# Mutating a nanobody against a RelE/ParE family toxin

## The target and its site

The target was a RelE/ParE family toxin from a type II toxin–antitoxin system of Actinomycetes.

Target sequence: MTYEIVWSDGAIDHLAALNERHPEAAALITAGVYDLAANPRPANASRLGGSDVYRLLLGYYRVLYEVQDKTVTVDVLSVGRSDRAR

The site spanned strands and loops, with hydrophobic side chains among several arginines and a few acidic residues. The binder was a 123-residue nanobody.

Starting sequence: EVQLVESGGGLVKPGGSLRLSCAASGFTLSDYDMAWFRQAPGKEREFVSAILIIGLTLYARSVKGRFTISRDNAKNSLYLQMNSLRAEDTAVYYCAAAEEKAEQLEVGEFDYWGQGTLVTVSS

Numbering runs sequentially along each chain and follows no antibody scheme. At the start, the binder's CDR2 lay against target Leu48, Val53 and Leu77, while CDR3 reached Leu48, Arg55, Arg62 and Arg84. The framework met the target's Gly49–Asp52 loop and Glu66.

All structures and outcomes here were computed, and experiments might show otherwise. Each mutant was made from the running best, and its mutations were carried forward only if it ranked higher.

## Leu56→Gly/Tyr59→His

Predicted binding strength for Leu56→Gly/Tyr59→His was far lower than for the starting design. In CDR2, Leu56 had rested against target Leu77, while Tyr59 only grazed Ser51 and Asp52. The mutant could not be placed reliably on the target. Glycine offers no side chain for hydrophobic packing, a plausible cause, although the two mutations were not separated.

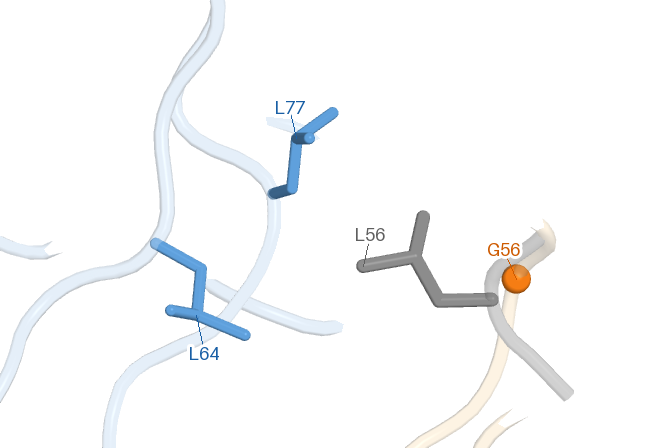
Leu56→Gly laid onto the earlier pose, with the old side chain gray, the new residue orange and target Leu64 and Leu77 blue. In every panel, a dashed line is a polar contact in that particular model; the text counts only contacts that most of the models share.

## Leu105→Phe

With Leu105→Phe, the modelled interface bound about as well as before, so leucine stayed. Both side chains at this CDR3 position packed against target Leu48, suggesting that either hydrophobic group could serve. Elsewhere, binder Leu56 gained contact with target Leu64, and binder Glu109 lost its salt bridge to Arg84.

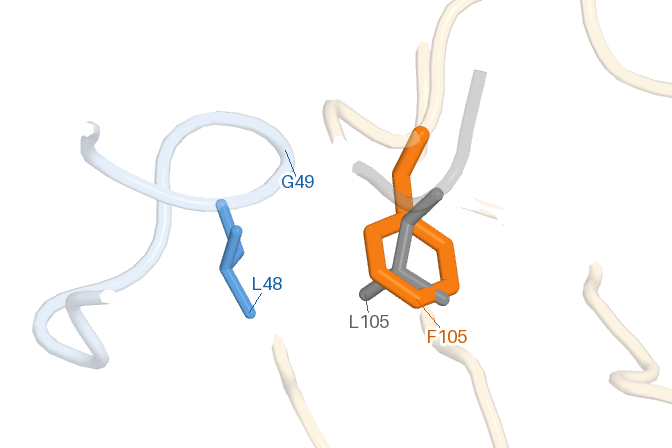
Leu105→Phe beside target Leu48 and Gly49.

## Leu58→Tyr/Lys101→Tyr

Leu58→Tyr/Lys101→Tyr was predicted to impair binding severely. Leu58 in CDR2 had contacted target Leu48 and Val53. Lys101 in CDR3 had made hydrogen bonds with target Arg81 and Arg84, while lying near the like charge of Arg62. No dependable pose emerged. Either bulky ring may have been hard to accommodate.

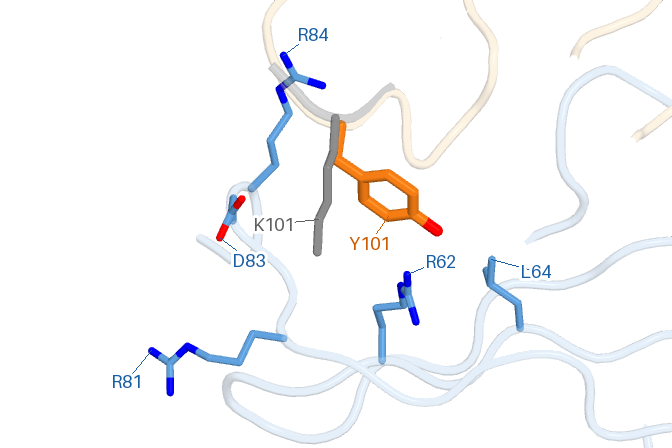
Lys101→Tyr laid onto the earlier pose, near target Arg62, Arg81 and Arg84.

## Leu56→Tyr/Ala102→Leu

For this binder, Leu56→Tyr/Ala102→Leu greatly hindered computed binding. The mutations replaced the leucine lying against target Leu77 and a CDR3 alanine that only brushed Arg84. Both side chains grew, so crowding was possible, but the mutant's placement was too uncertain to show it.

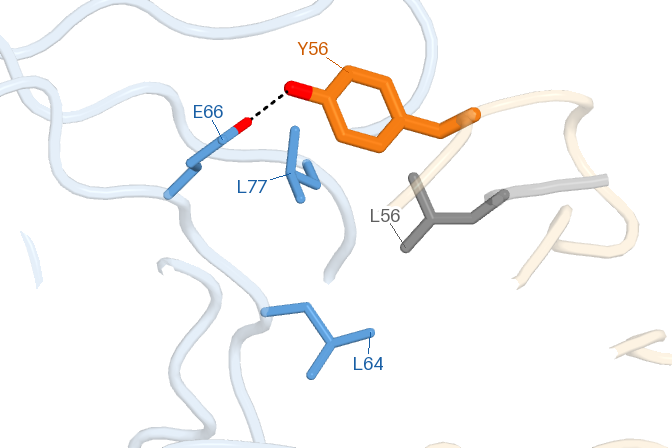
Leu56→Tyr with target Leu64, Glu66 and Leu77.

## Leu58→Ile

Following Leu58→Ile, the complex showed improved predicted binding, and this mutant became the running best. Ile58 kept the contact with target Val53 but gave up Leu48. Binder Leu56 now also reached target Leu64, while the binder's Lys64 lost its salt bridge to Asp52. Isoleucine is as large as leucine but branches nearer the backbone, which may have seated CDR2 better on the hydrophobic strand residues.

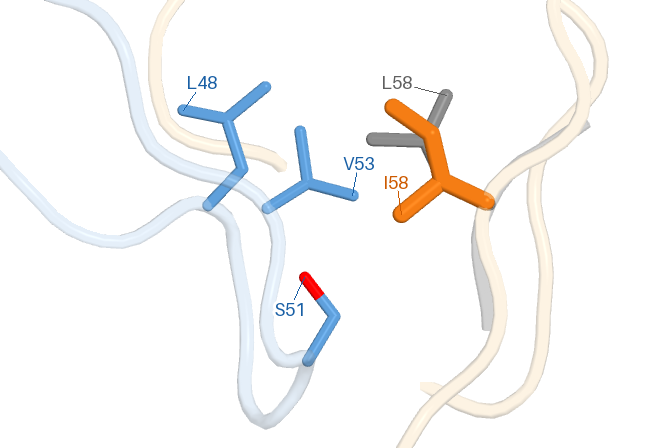
Leu58→Ile beside target Leu48, Ser51 and Val53.

## Glu100→Asp/Leu105→Trp

Relative to the running best, modelled binding deteriorated sharply with Glu100→Asp/Leu105→Trp. In CDR3, Glu100 had no consistent target partner, whereas Leu105 had covered target Leu48. The mutant gave no trustworthy pose. Tryptophan may have exceeded the space that accepted phenylalanine, though an effect of aspartate on the loop could not be excluded.

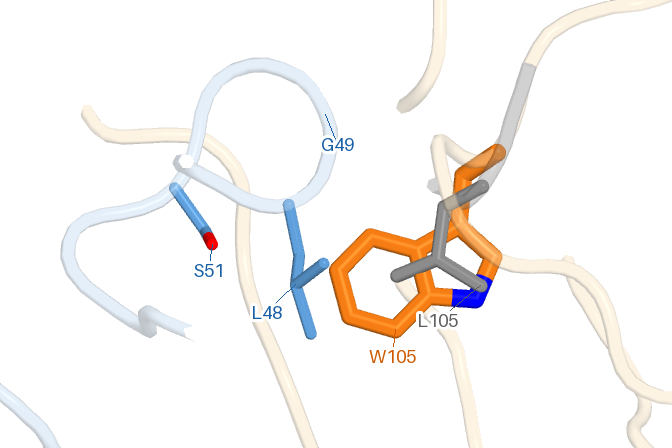
Leu105→Trp with target Leu48, Gly49 and Ser51.

## Ile58→Thr

Computed binding strength for Ile58→Thr fell far below that of the running best. Ile58 had packed against target Val53, and with threonine the binder's position became uncertain. Threonine retains the branching but is smaller and carries a hydroxyl, so this position apparently needed hydrophobic bulk as well as shape.

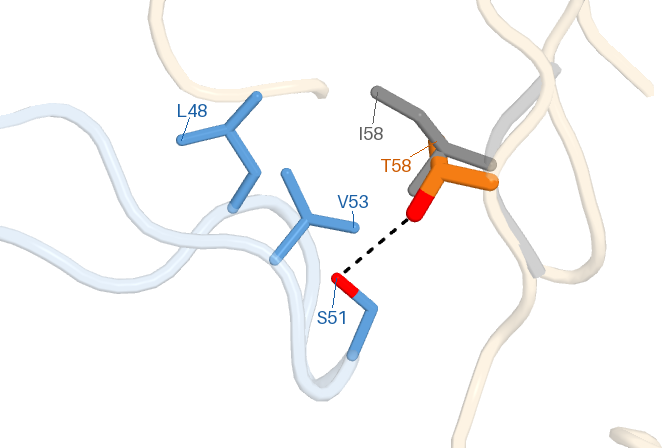
Ile58→Thr with target Leu48, Ser51 and Val53.

## Leu105→Tyr

With Leu105→Tyr, the interface was predicted to bind much worse. Leucine had lain against target Leu48, but tyrosine's contacts could not be assigned reliably. Phenylalanine had been tolerated in an earlier background, which pointed to the added hydroxyl: it takes up room and is costly to bury without a hydrogen-bond partner.

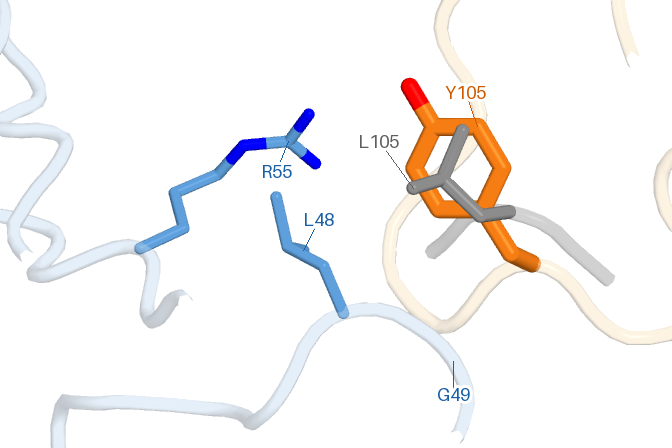
Leu105→Tyr with target Leu48, Gly49 and Arg55.

## Lys101→Glu

Lys101→Glu improved predicted binding and was carried forward. Lysine had leaned on target Arg84 and made a backbone hydrogen bond to it. Glutamate instead formed a salt bridge with target Arg62. Reversing the charge probably suited this arginine-rich surface by turning repulsion into attraction.

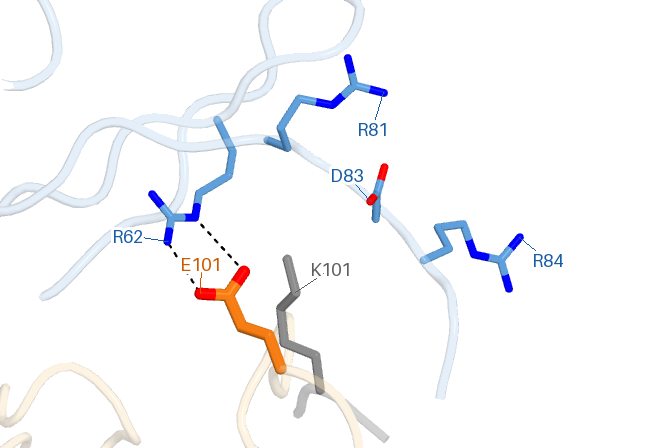
Lys101→Glu among target Arg62, Arg81, Asp83 and Arg84.

## Gln104→Asn/Glu109→Asp

Gln104→Asn/Glu109→Asp was roughly neutral for modelled binding and was not kept. Both mutations shortened CDR3 side chains. Asn104 preserved glutamine's backbone-to-backbone hydrogen bond with target Gly49, and neither acid at position 109 held a lasting contact. Apparently little depended on either side chain's length in this background.

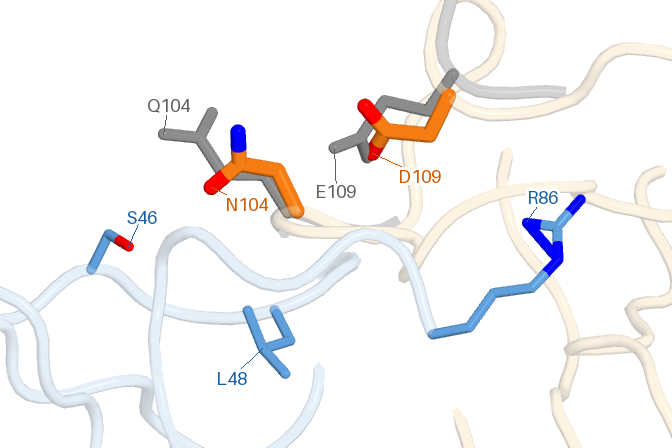
Gln104→Asn/Glu109→Asp with target Ser46, Leu48 and Arg86.

## Ile53→Thr/Ala98→Val

Following Ile53→Thr/Ala98→Val, the complex showed better computed binding, and both mutations entered the running best. Neither original residue had engaged the target consistently. Now Thr53 in CDR2 packed against target Arg86, and Val98 in CDR3 lightly touched it. Holding the target's terminal arginine may have helped, but neither mutation could be credited alone.

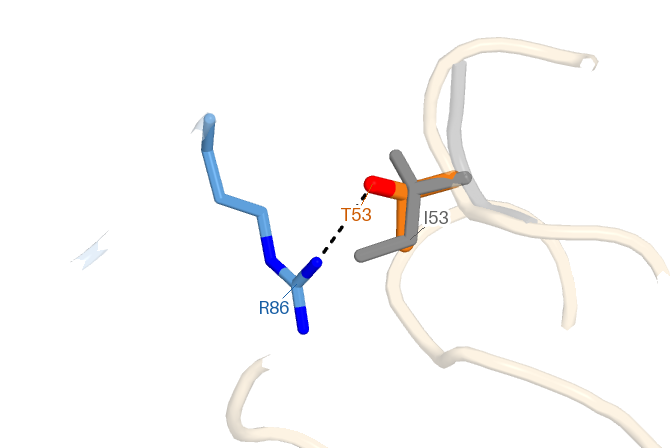
Ile53→Thr beside target Arg86.

## Glu103→Ala/Gln104→Asp

Against the running best, predicted binding declined steeply with Glu103→Ala/Gln104→Asp. In CDR3, Glu103 had lain along target Arg55, while Gln104 contacted Ser46 and hydrogen-bonded to Gly49. The pose shifted: Ala103 made a backbone hydrogen bond to Arg55 and met Ser82 and Asp83, while Asp104 only skimmed Leu48 and Arg55.

Binder Glu101 also lost a salt bridge it had by then formed with Arg55. New contacts elsewhere, with target Asp52 and Arg84, apparently did not compensate.

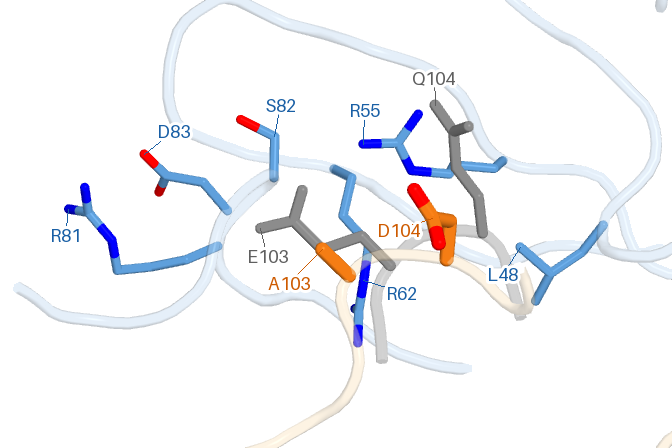
Glu103→Ala/Gln104→Asp, with the old binder laid onto the new pose, near target Leu48, Arg55, Ser82 and Asp83.

## Leu56→Trp

Expected binding strength for Leu56→Trp was far lower than for the running best. Leucine had contacted both Leu64 and Leu77 of the target. Tryptophan kept Leu77, hydrogen-bonded to its backbone and reached Ser8, but lost Leu64. This suggested that a medium-sized aliphatic group fitted best, consistent with the double mutants carrying glycine or tyrosine here.

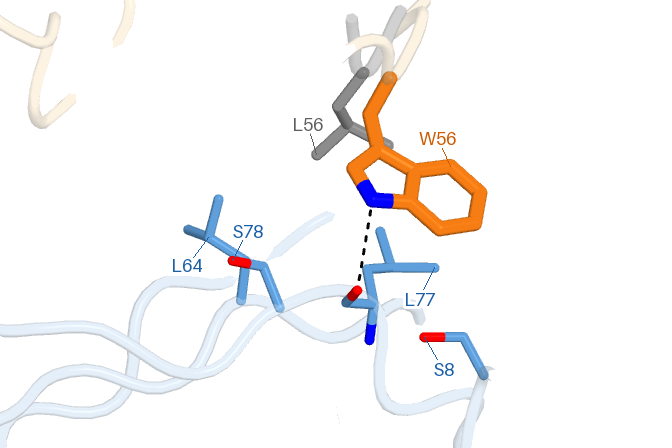
Leu56→Trp among target Ser8, Leu64, Leu77 and Ser78.

## Ile54→Trp

With Ile54→Trp, the modelled interface bound worse. Ile54 in CDR2 had made only glancing contact with target Arg62, Leu64 and Ser78, whereas tryptophan packed against Leu64. The contacts did not explain the decline.

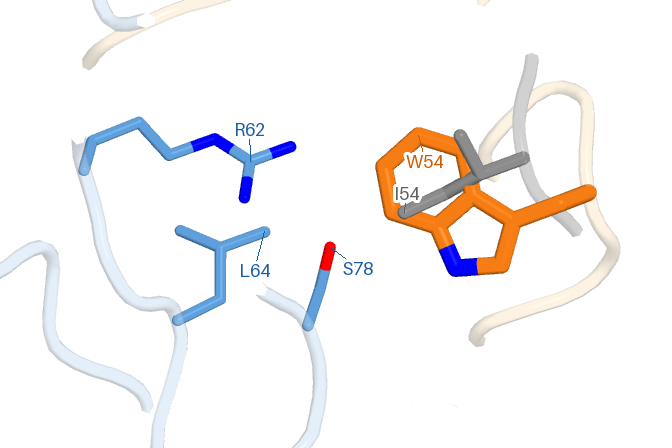
Ile54→Trp beside target Arg62, Leu64 and Ser78.

## Glu101→Asp

Glu101→Asp was predicted to weaken binding greatly. Glutamate had formed salt bridges with target Arg55 and Arg62 and rested on Ala85. Aspartate made only a backbone hydrogen bond to Arg84. Since the charge was unchanged, the likely problem was reach: aspartate is one methylene shorter.

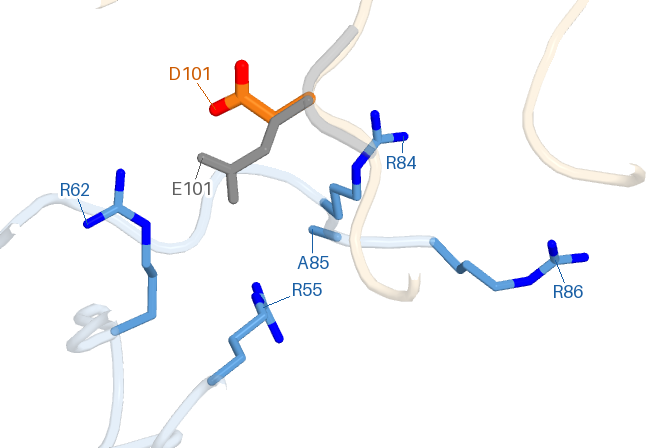
Glu101→Asp among target Arg55, Arg62, Arg84 and Ala85.

## Thr53→Glu/Glu101→Trp

For this binder, Thr53→Glu/Glu101→Trp strongly hindered computed binding. Glu53 lost threonine's contact with target Arg86. Trp101 spread over target Ser82, Asp83, Arg84 and Arg86, giving up the salt bridges to Arg55 and Arg62. Binder Glu100 and Glu103 gained bridges to Arg84 and Arg55, respectively, but these seemingly could not offset the losses. Either mutation may have contributed.

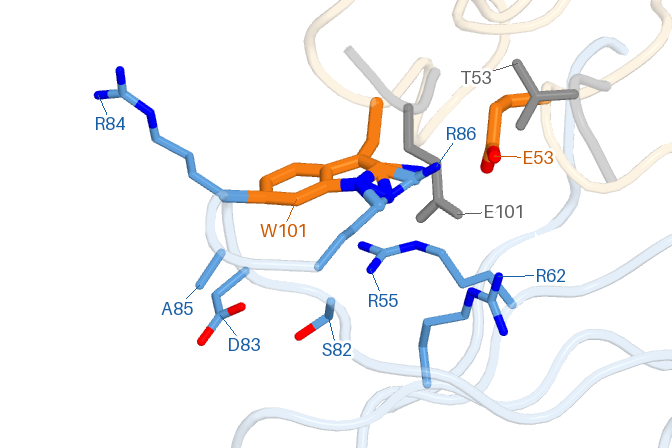
Thr53→Glu/Glu101→Trp with target Arg55, Arg62 and Ser82 through Arg86.

## The final design

The best design overall carried Ile53→Thr/Leu58→Ile/Ala98→Val/Lys101→Glu. It had a confidently modelled interface and was predicted to bind far better than the start.

Final sequence: EVQLVESGGGLVKPGGSLRLSCAASGFTLSDYDMAWFRQAPGKEREFVSAILTIGLTIYARSVKGRFTISRDNAKNSLYLQMNSLRAEDTAVYYCAAVEEEAEQLEVGEFDYWGQGTLVTVSS

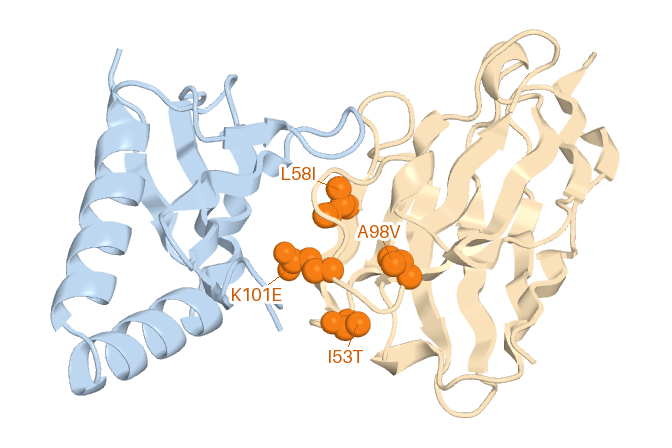
The final complex, with the target pale blue, the binder pale orange and the side chains that differ from the start as orange spheres.

## What this target wants from a binder

The predictions favored medium-sized hydrophobic side chains on the target's nonpolar residues: binder Leu56 against Leu64 and Leu77, Ile58 against Val53, and leucine or phenylalanine at 105 against Leu48.

For the target's arginines, they favored glutamate at binder position 101, long enough to reach Arg55 and Arg62, with Glu103 lying along Arg55. Thr53 and Val98 were favored as a pair near target Arg86, which also formed a salt bridge with binder Asp33.

The backbone of binder residue 104 held target Gly49, with either glutamine or asparagine. Framework Phe47, Arg61 and Lys64 met target Gly49, Asp52 and Glu66, respectively, although they were never varied.

The predictions disfavored tryptophan at binder position 54 or 56, threonine at 58, tyrosine at 105, and lysine or aspartate at 101. They also disfavored Glu103→Ala/Gln104→Asp as a pair. On this surface, matching size, polarity and reach appeared to matter more than adding bulk.